# Fitting a nanobody to a Massilia DUF3617 protein

A phenylalanine, set between two glycines in a loop, marks this site on the target, a DUF3617 domain-containing protein from Massilia.

Target: MLAGACGMAAASPDDDKLRLLSCDMPSAAGRKEAVDWFNATAQILERDAGHRIAGPIRLGKACLQDVTVAGGFGLVMVQGDICNTRLEDFTDALAAAGTPLGTEAEASRPEVVLGMQGANRGYQVTRGRMDPRTGKFQPGATPYAFTCMAAEGGPQ

Starting nanobody: QVQLQESGGGLVQPGGSLRLSCAASGFTVSDAIMSWVRQAPGEGREWVSTISGYMDITYYADSVKGRFTIARDNVKNTLYLLMDSLKSDDTAVYYCARNNLVDPSKTYWGQGTQVTVSS

In silico complex, binder last:
């Protein structure tokens, strides 16, 4: 079901999963299912203290692959390669899930295509994938990558 | 060589304000994930606030949200923590840190600056 011109569609299970992977809060009704799905799907990376989903996943119109989730010091970070043929299909999926659309990043960062900054969470779409150990962007398997961060237990 | 040097701590009354500074060298603060972490006597380290270098997004622990502001000055390569409405529970040594979210054991720490909120 699509909402009228003035409203948003009701949350779907794929929207709740996309919210989870974009450092956002799933709907109250769908949160358990989204978390159960993530736990059933992700591989635990004991040495790196995180989780990984290697293969492509489709959540509504969004396609992500090589998703990694790491945490520490009250933060969680999610990264993934955007596997959509058109970037617009990925950003449309974020909008459909109720995530505010990002805007063009500051001119000082040529790798950043768009970003969204909220109170305790935010995301960026970049050309290439940022290595969090070095801060450098590397070419990935796809032209664009998605990175989000949120305070653990904070933005709810 | 990465170095972090905190300053600006001191003794303040409840309800007062302080601004902490962290001068960084050996790396660019705007490229890093930078945090303030505090440690009260006899306690473990408690995360306070983080700013993402590449997204300029700020994060706060619930205990300080609305009272503390993390900021940076890229010309001076310096991180700040602006603390308002201070409470006795804020008494601690405050550390500046350059995070490594992939391997937290590789986090670089400053030497700390003491904040004392005395009633």
């Amino acid at each position: 079901m699509l909402a009228g011109a003035c409203g948003m569609a009701a949350a779907s299970p794929d929207d709740d999963k996309l919210r989870l992977l974009s450092c956002d809060m799933p709907s109250a009704a769908g949160r358990k299912e989204a978390v159960d799905w993530f736990n059933a799907t992700a591989q635990i990376l004991e040495r790196d203290a995180g989780h990984r989903i290697a293969g492509p996943i489709r959540l509504g119109k969004a396609c992500l692959q090589d998703v990694t989730v790491a945490g520490g010091f009250g933060l969680v970070m999610v990264q993934g390669d955007i596997c959509n043929t058109r970037l617009e299909d990925f950003t449309d999926a974020l909008a459909a899930a109720g995530t505010p659309l990002g805007t063009e990043a500051e001119a000082s960062r040529p790798e950043v295509v768009l970003g969204m900054q909220g109170a305790n969470r935010g995301y960026q779409v970049t050309r290439g994938r940022m290595d969090p150990r070095t801060g450098k962007f590397q070419p990935g398997a796809t032209p664009y990558a998605f990175t989000c961060m949120a305070a653990e237990g904070g933005p709810q | 060589q990465v170095q972090l040097q905190e300053s600006g701590g001191g003794l303040v009354q409840p309800g007062g304000s302080l601004r902490l500074s962290c001068a960084a060298s050996g790396f660019t603060v705007s490229d890093a994930i930078m945090s303030w972490v505090r440690q009260a006597p006899g306690e473990g380290r408690e995360w306070v606030s983080t700013i993402s270098g590449y997204m300029d997004i700020t994060y706060y622990a619930d205990s300080v949200k609305g009272r503390f502001t993390i900021a940076r000055d890229n010309v001076k390569n310096t991180l700040y923590l602006l603390m308002d409405s201070l409470k006795s529970d804020d008494t601690a040594v405050y550390y500046c840190a350059r995070n490594n979210l992939v391997d937290p054991s590789k986090t670089y720490w400053g030497q700390g600056t003491q904040v004392t909120v005395s009633s």

Every structure and outcome here is computed, and none is measured. Numbering is sequential along each chain, rather than by an antibody scheme.

Initially, the binder's W47, T107 and W109 surround that phenylalanine, target F73, while CDR2 lies against the target's strands. Each round substitutes binder residues in the best design so far, the incumbent.

## Round 1: T to Y at position 58, L to F at 101, P to L at 104

Q: CDR2's T58 grazes target Q117; in CDR3, L101 rests on target M77 and P104 brushes F73. What do larger side chains do?

A: The modelled interface deteriorates. No reliable pose emerges to explain why.

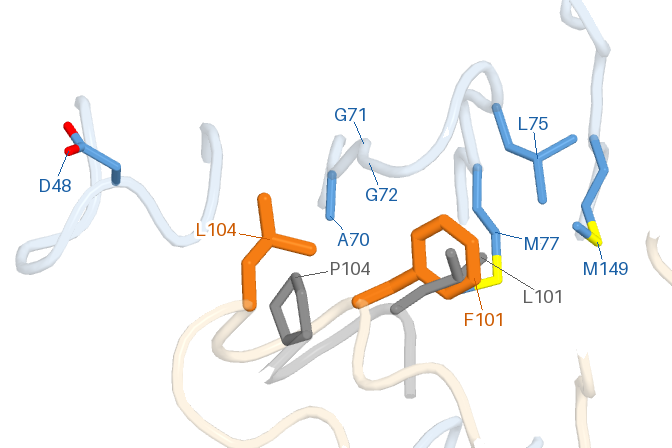
L to F at 101 and P to L at 104 appear near target G71 and M77, with old side chains gray, new ones orange and target residues blue. These views use one predicted model apiece and draw its polar contacts as dashes; the discussion ignores those that don't recur across predictions.

## Round 2: M to F at position 55, D to G at 56

Q: In CDR2, M55 covers target G122, Y123, Q124 and M149, while D56 sits near the like-charged target E106. How do phenylalanine and glycine fare?

A: The variant is predicted to bind worse, and its placement is uncertain. Glycine removes the charge but may loosen the loop.

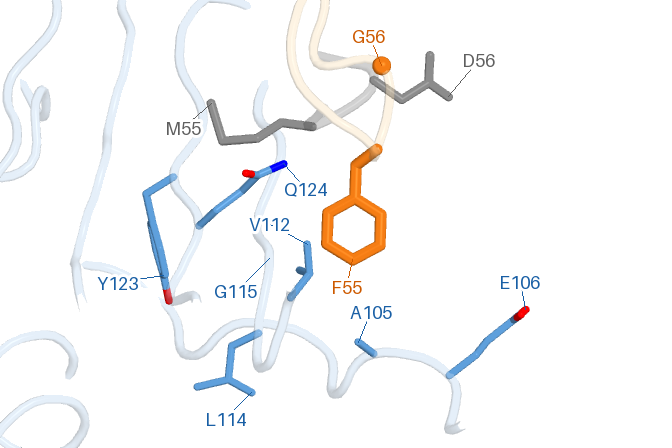
M to F at 55 and D to G at 56 appear with target E106 and Q124.

## Round 3: S to E at position 30, T to Y at 50

Q: CDR1's S30 skims target R109, and CDR2's T50 leans on target L75. What follows from adding charge and bulk?

A: The pair is predicted to be deleterious. Without a dependable pose, crowding by tyrosine is only a guess.

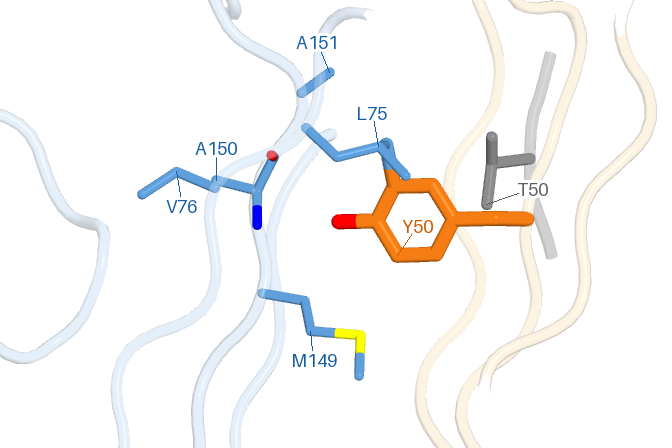
T to Y at 50 is drawn with target L75 and M149.

## Round 4: S to R at position 52, Y to R at 54, L to I at 101

Q: CDR2's S52 grazes target M149, Y54 meets target Q124, M130 and T147, and L101 touches target M77. How are two arginines and an isoleucine received?

A: The modelled interface deteriorates sharply, leaving no trustworthy pose. This partly hydrophobic surface may tolerate two charges poorly.

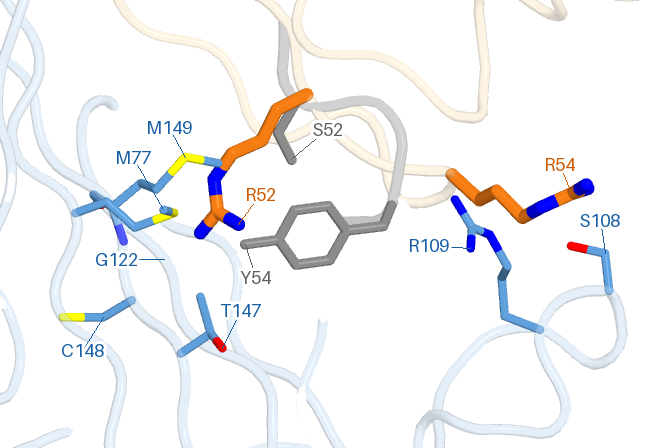
S to R at 52 and Y to R at 54 are overlaid on the earlier pose, near target R109 and M149.

## Round 5: D to N at position 56, N to D at 100

Q: Binder D56 lies near target E106, and CDR3's N100 just reaches target R133. What if acid and amide trade places?

A: The modelled interface improves, making this the incumbent. D100 forms a salt bridge with target R133, N56 brushes target R109 and Q117, and binder M55 gains target T147. Added attraction and relieved repulsion may both contribute.

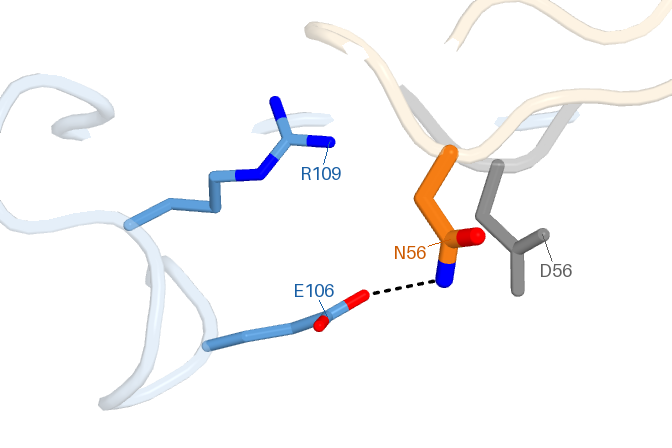
D to N at 56 appears with target E106 and R109.

## Round 6: D to K at position 31, I to M at 33, M to D at 55

Q: In CDR1, D31 now pairs with target K136 and I33 touches target M149; M55 meets target Q124, T147 and M149. How does this trio fare?

A: It is predicted to bind far worse, with no reliable pose. Lysine may repel K136, and aspartate probably suits methionine's hydrophobic seat poorly.

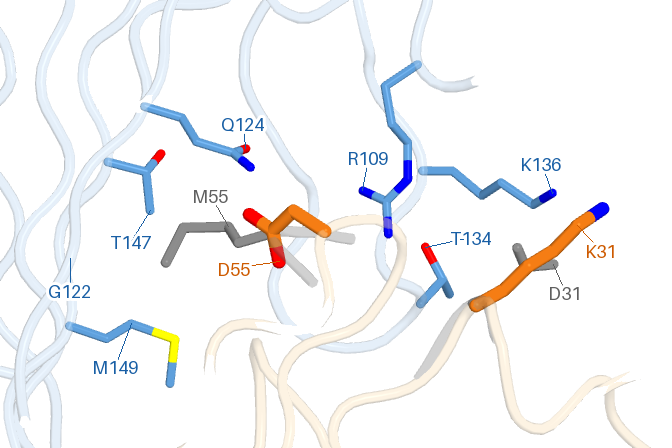
D to K at 31 and M to D at 55 are overlaid on the earlier pose, near target K136 and M149.

## Round 7: S to M at position 35, N to D at 99

Q: CDR1's S35 grazes target F73, and CDR3's N99 lies against it. How does the ring take to new neighbors?

A: The modelled interface deteriorates. M35 reaches F73, but D99 only brushes target G72, and binder T107 loses the ring. A charge beside it may be unwelcome.

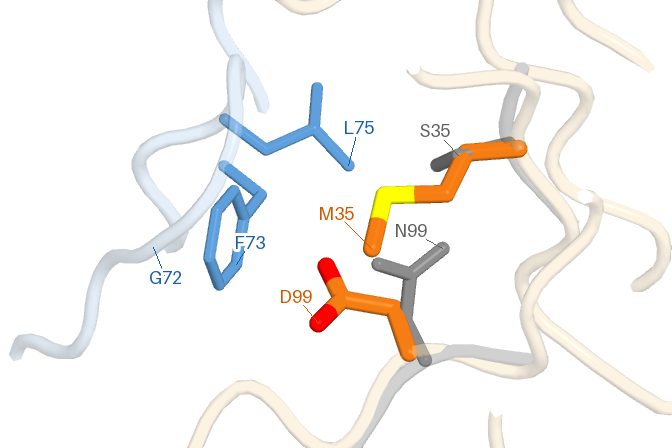
S to M at 35 and N to D at 99 appear with target G72 and F73.

## Round 8: D to W at position 31, T to Q at 58, T to M at 107

Q: D31 bridges to target K136, T58 skims target Q117, and CDR3's T107 touches target F73. What comes of enlarging all three?

A: The set is predicted to be strongly deleterious. The pose is unresolved, though losing the salt bridge may contribute.

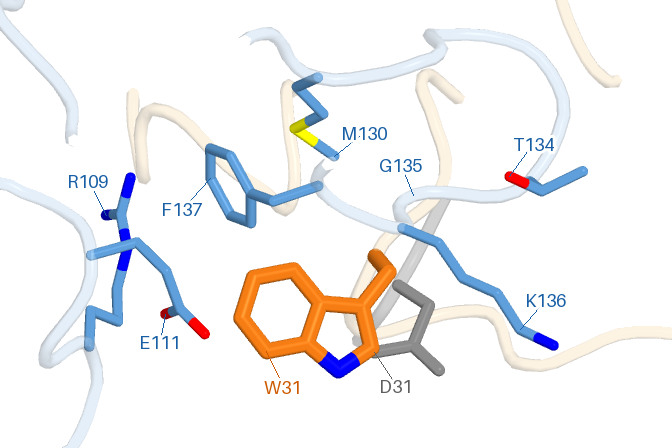
D to W at 31 is drawn with target R109 and K136.

## Round 9: S to D at position 35, Y to W at 54

Q: S35 brushes target F73; Y54 now touches target M130 and G135, its backbone hydrogen-bonding to R109. What do an acid and a larger ring bring?

A: Predicted binding is worse. D35 still grazes F73 and W54 meets target M130, T147 and M149, but binder T50, M55 and Y59 lose contacts. Tryptophan may displace its neighbors.

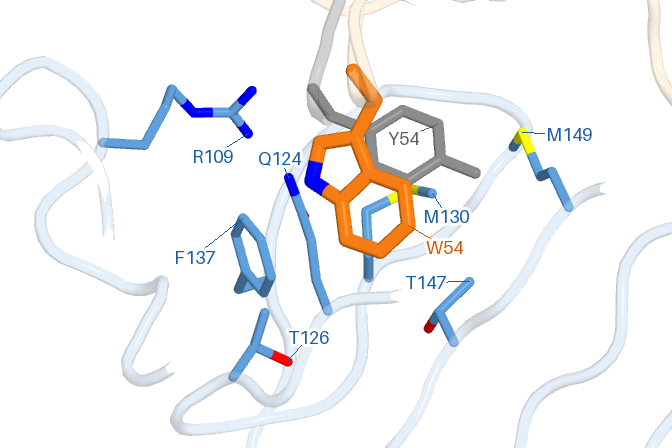
Y to W at 54 appears with target M130, T147 and M149.

## Round 10: D to N at position 31, M to F at 55, N to H at 99

Q: D31 pairs with target K136, M55 covers target Q124, T147 and M149, and N99 touches target F73. Where does this combination lead?

A: It is predicted to be roughly neutral, so the incumbent stays. The pose shifts: N31 touches target G135, H99 keeps F73, and F55 spreads further across the strands. Extra packing may offset the lost salt bridge.

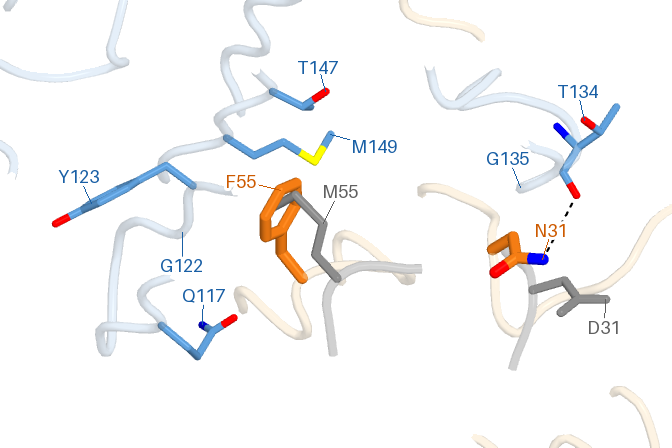
D to N at 31 and M to F at 55 appear with target G135 and Y123.

## Round 11: I to V at position 33, N to P at 99, P to R at 104

Q: I33 rests on target M149 and N99 on target F73, while P104 grazes target G71. What happens when CDR3's proline moves and valine and arginine arrive?

A: The modelled interface improves greatly, and all three substitutions carry forward. R104 hydrogen-bonds to G71's backbone, and binder T50 to F73's. P99 keeps the ring, while V33 only brushes target L75 and M149. The target loop seems better held, though no substitution is isolated.

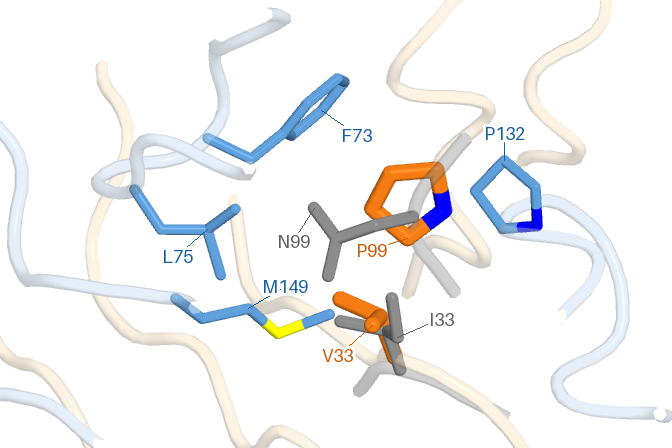
I to V at 33 and N to P at 99 appear with target F73 and M149.

## Round 12: Y to Q at position 54, D to Q at 100

Q: Y54 now lies against target Q124, M130, F137 and T147, and D100 pairs with target R133. How do glutamines compare?

A: The variant is predicted to bind worse. Q54 keeps only a backbone hydrogen bond to Q124, and Q100 skims target P132 and R133. Lost ring packing and charge pairing are plausible causes.

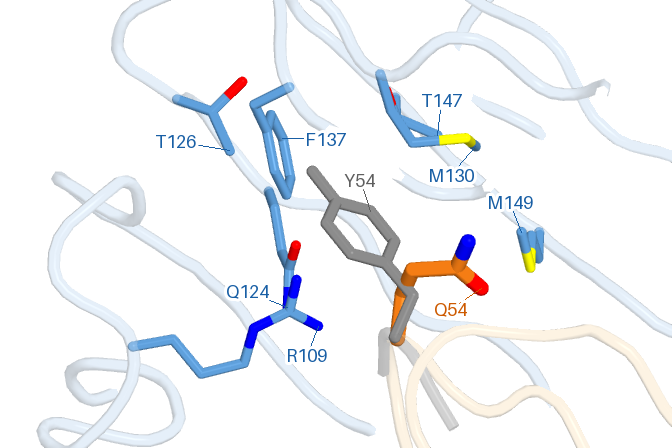
Y to Q at 54 is drawn with target Q124, M130 and F137.

## Round 13: I to V at position 57, R to P at 104

Q: CDR2's I57 touches target Q117, and R104 bonds to target G71. What follows from trimming one and returning the other to proline?

A: The modelled interface deteriorates sharply. V57 retains Q117 while P104 makes no lasting contact, suggesting that arginine is the greater loss.

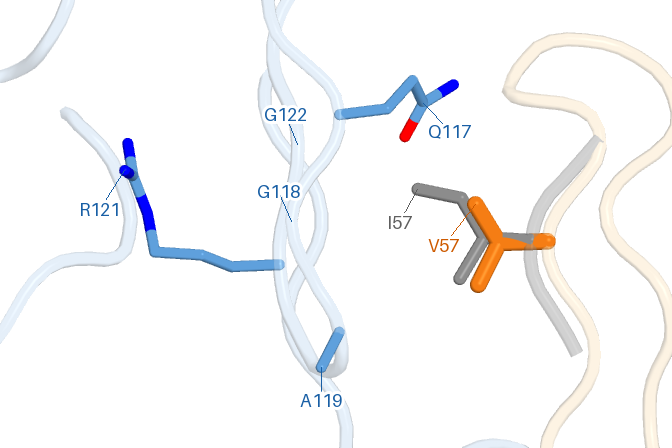
I to V at 57 appears with target Q117 and G122.

## Round 14: M to F at position 55, P to H at 99, D to T at 100

Q: M55 spans target G122 to Q124 and T147 to M149, P99 meets target F73, and D100 pairs with target R133. How do their replacements fare?

A: Together they are predicted to be deleterious. All three keep their packing, but the salt bridge disappears and binder W47 loses its hydrogen bond to F73. Either loss could matter.

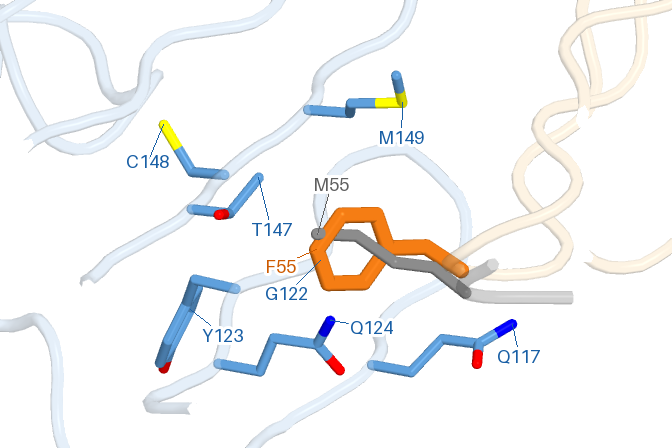
M to F at 55 is drawn with target Y123 and M149.

## Round 15: R to T at position 104, T to V at 107

Q: R104 bonds to target G71, and T107 flanks target F73. What do threonine and valine do here?

A: Predicted binding is far worse. V107 keeps F73, but T104 merely grazes target A49 and G71. This again implicates arginine's reach, without isolating it.

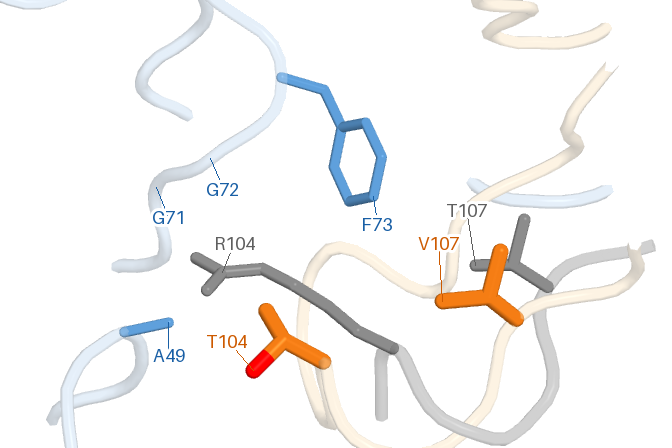
R to T at 104 and T to V at 107 appear with target G71 and F73.

## Round 16: A to Y at position 32, Y to I at 54

Q: CDR1's A32 brushes target T134, while Y54 covers target Q124, M130, F137 and T147. What if one gains a ring as the other gives one up?

A: The modelled interface deteriorates. Y32 hydrogen-bonds to T134's backbone, and I54 keeps the backbone bond to Q124 but rests only against M130. The lost packing probably outweighs the gain.

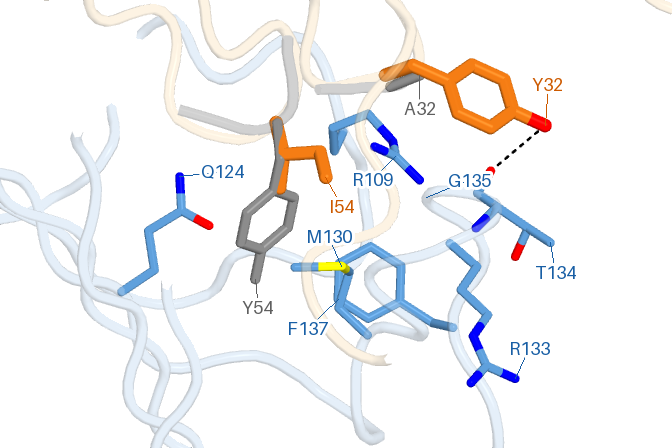
A to Y at 32 and Y to I at 54 appear with target T134 and M130.

## What this target wants

The best design comes from round 11 and carries V33, N56, P99, D100 and R104. It is predicted to bind far better than the start, with moderate confidence in the modelled interface.

Final nanobody: QVQLQESGGGLVQPGGSLRLSCAASGFTVSDAVMSWVRQAPGEGREWVSTISGYMNITYYADSVKGRFTIARDNVKNTLYLLMDSLKSDDTAVYYCARPDLVDRSKTYWGQGTQVTVSS

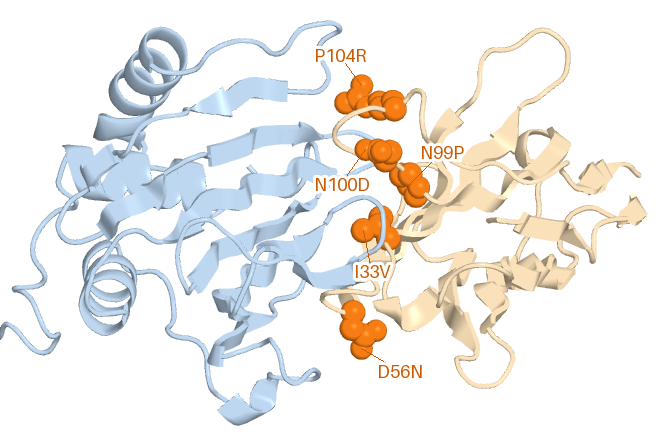
The final complex shows the target in pale blue, the binder in pale orange and substituted side chains as orange spheres.

The predictions favor an uncharged enclosure for target F73, built from binder S35, V37, W47, P99, T107 and W109, with W47, T50 and the long R104 hydrogen-bonding to that loop's backbone. Against the strands, they favor tyrosine at binder position 54 and a large hydrophobic side chain at 55, supported by I57, Y59 and L101. Acids at binder positions 31 and 100 suit target R109 and R133, alongside neutral asparagine at 56.

They disfavor acids at 35, 55 or 99, arginines at 52 and 54, and shorter side chains at 104. Because every round combines substitutions, each single-position preference remains an inference.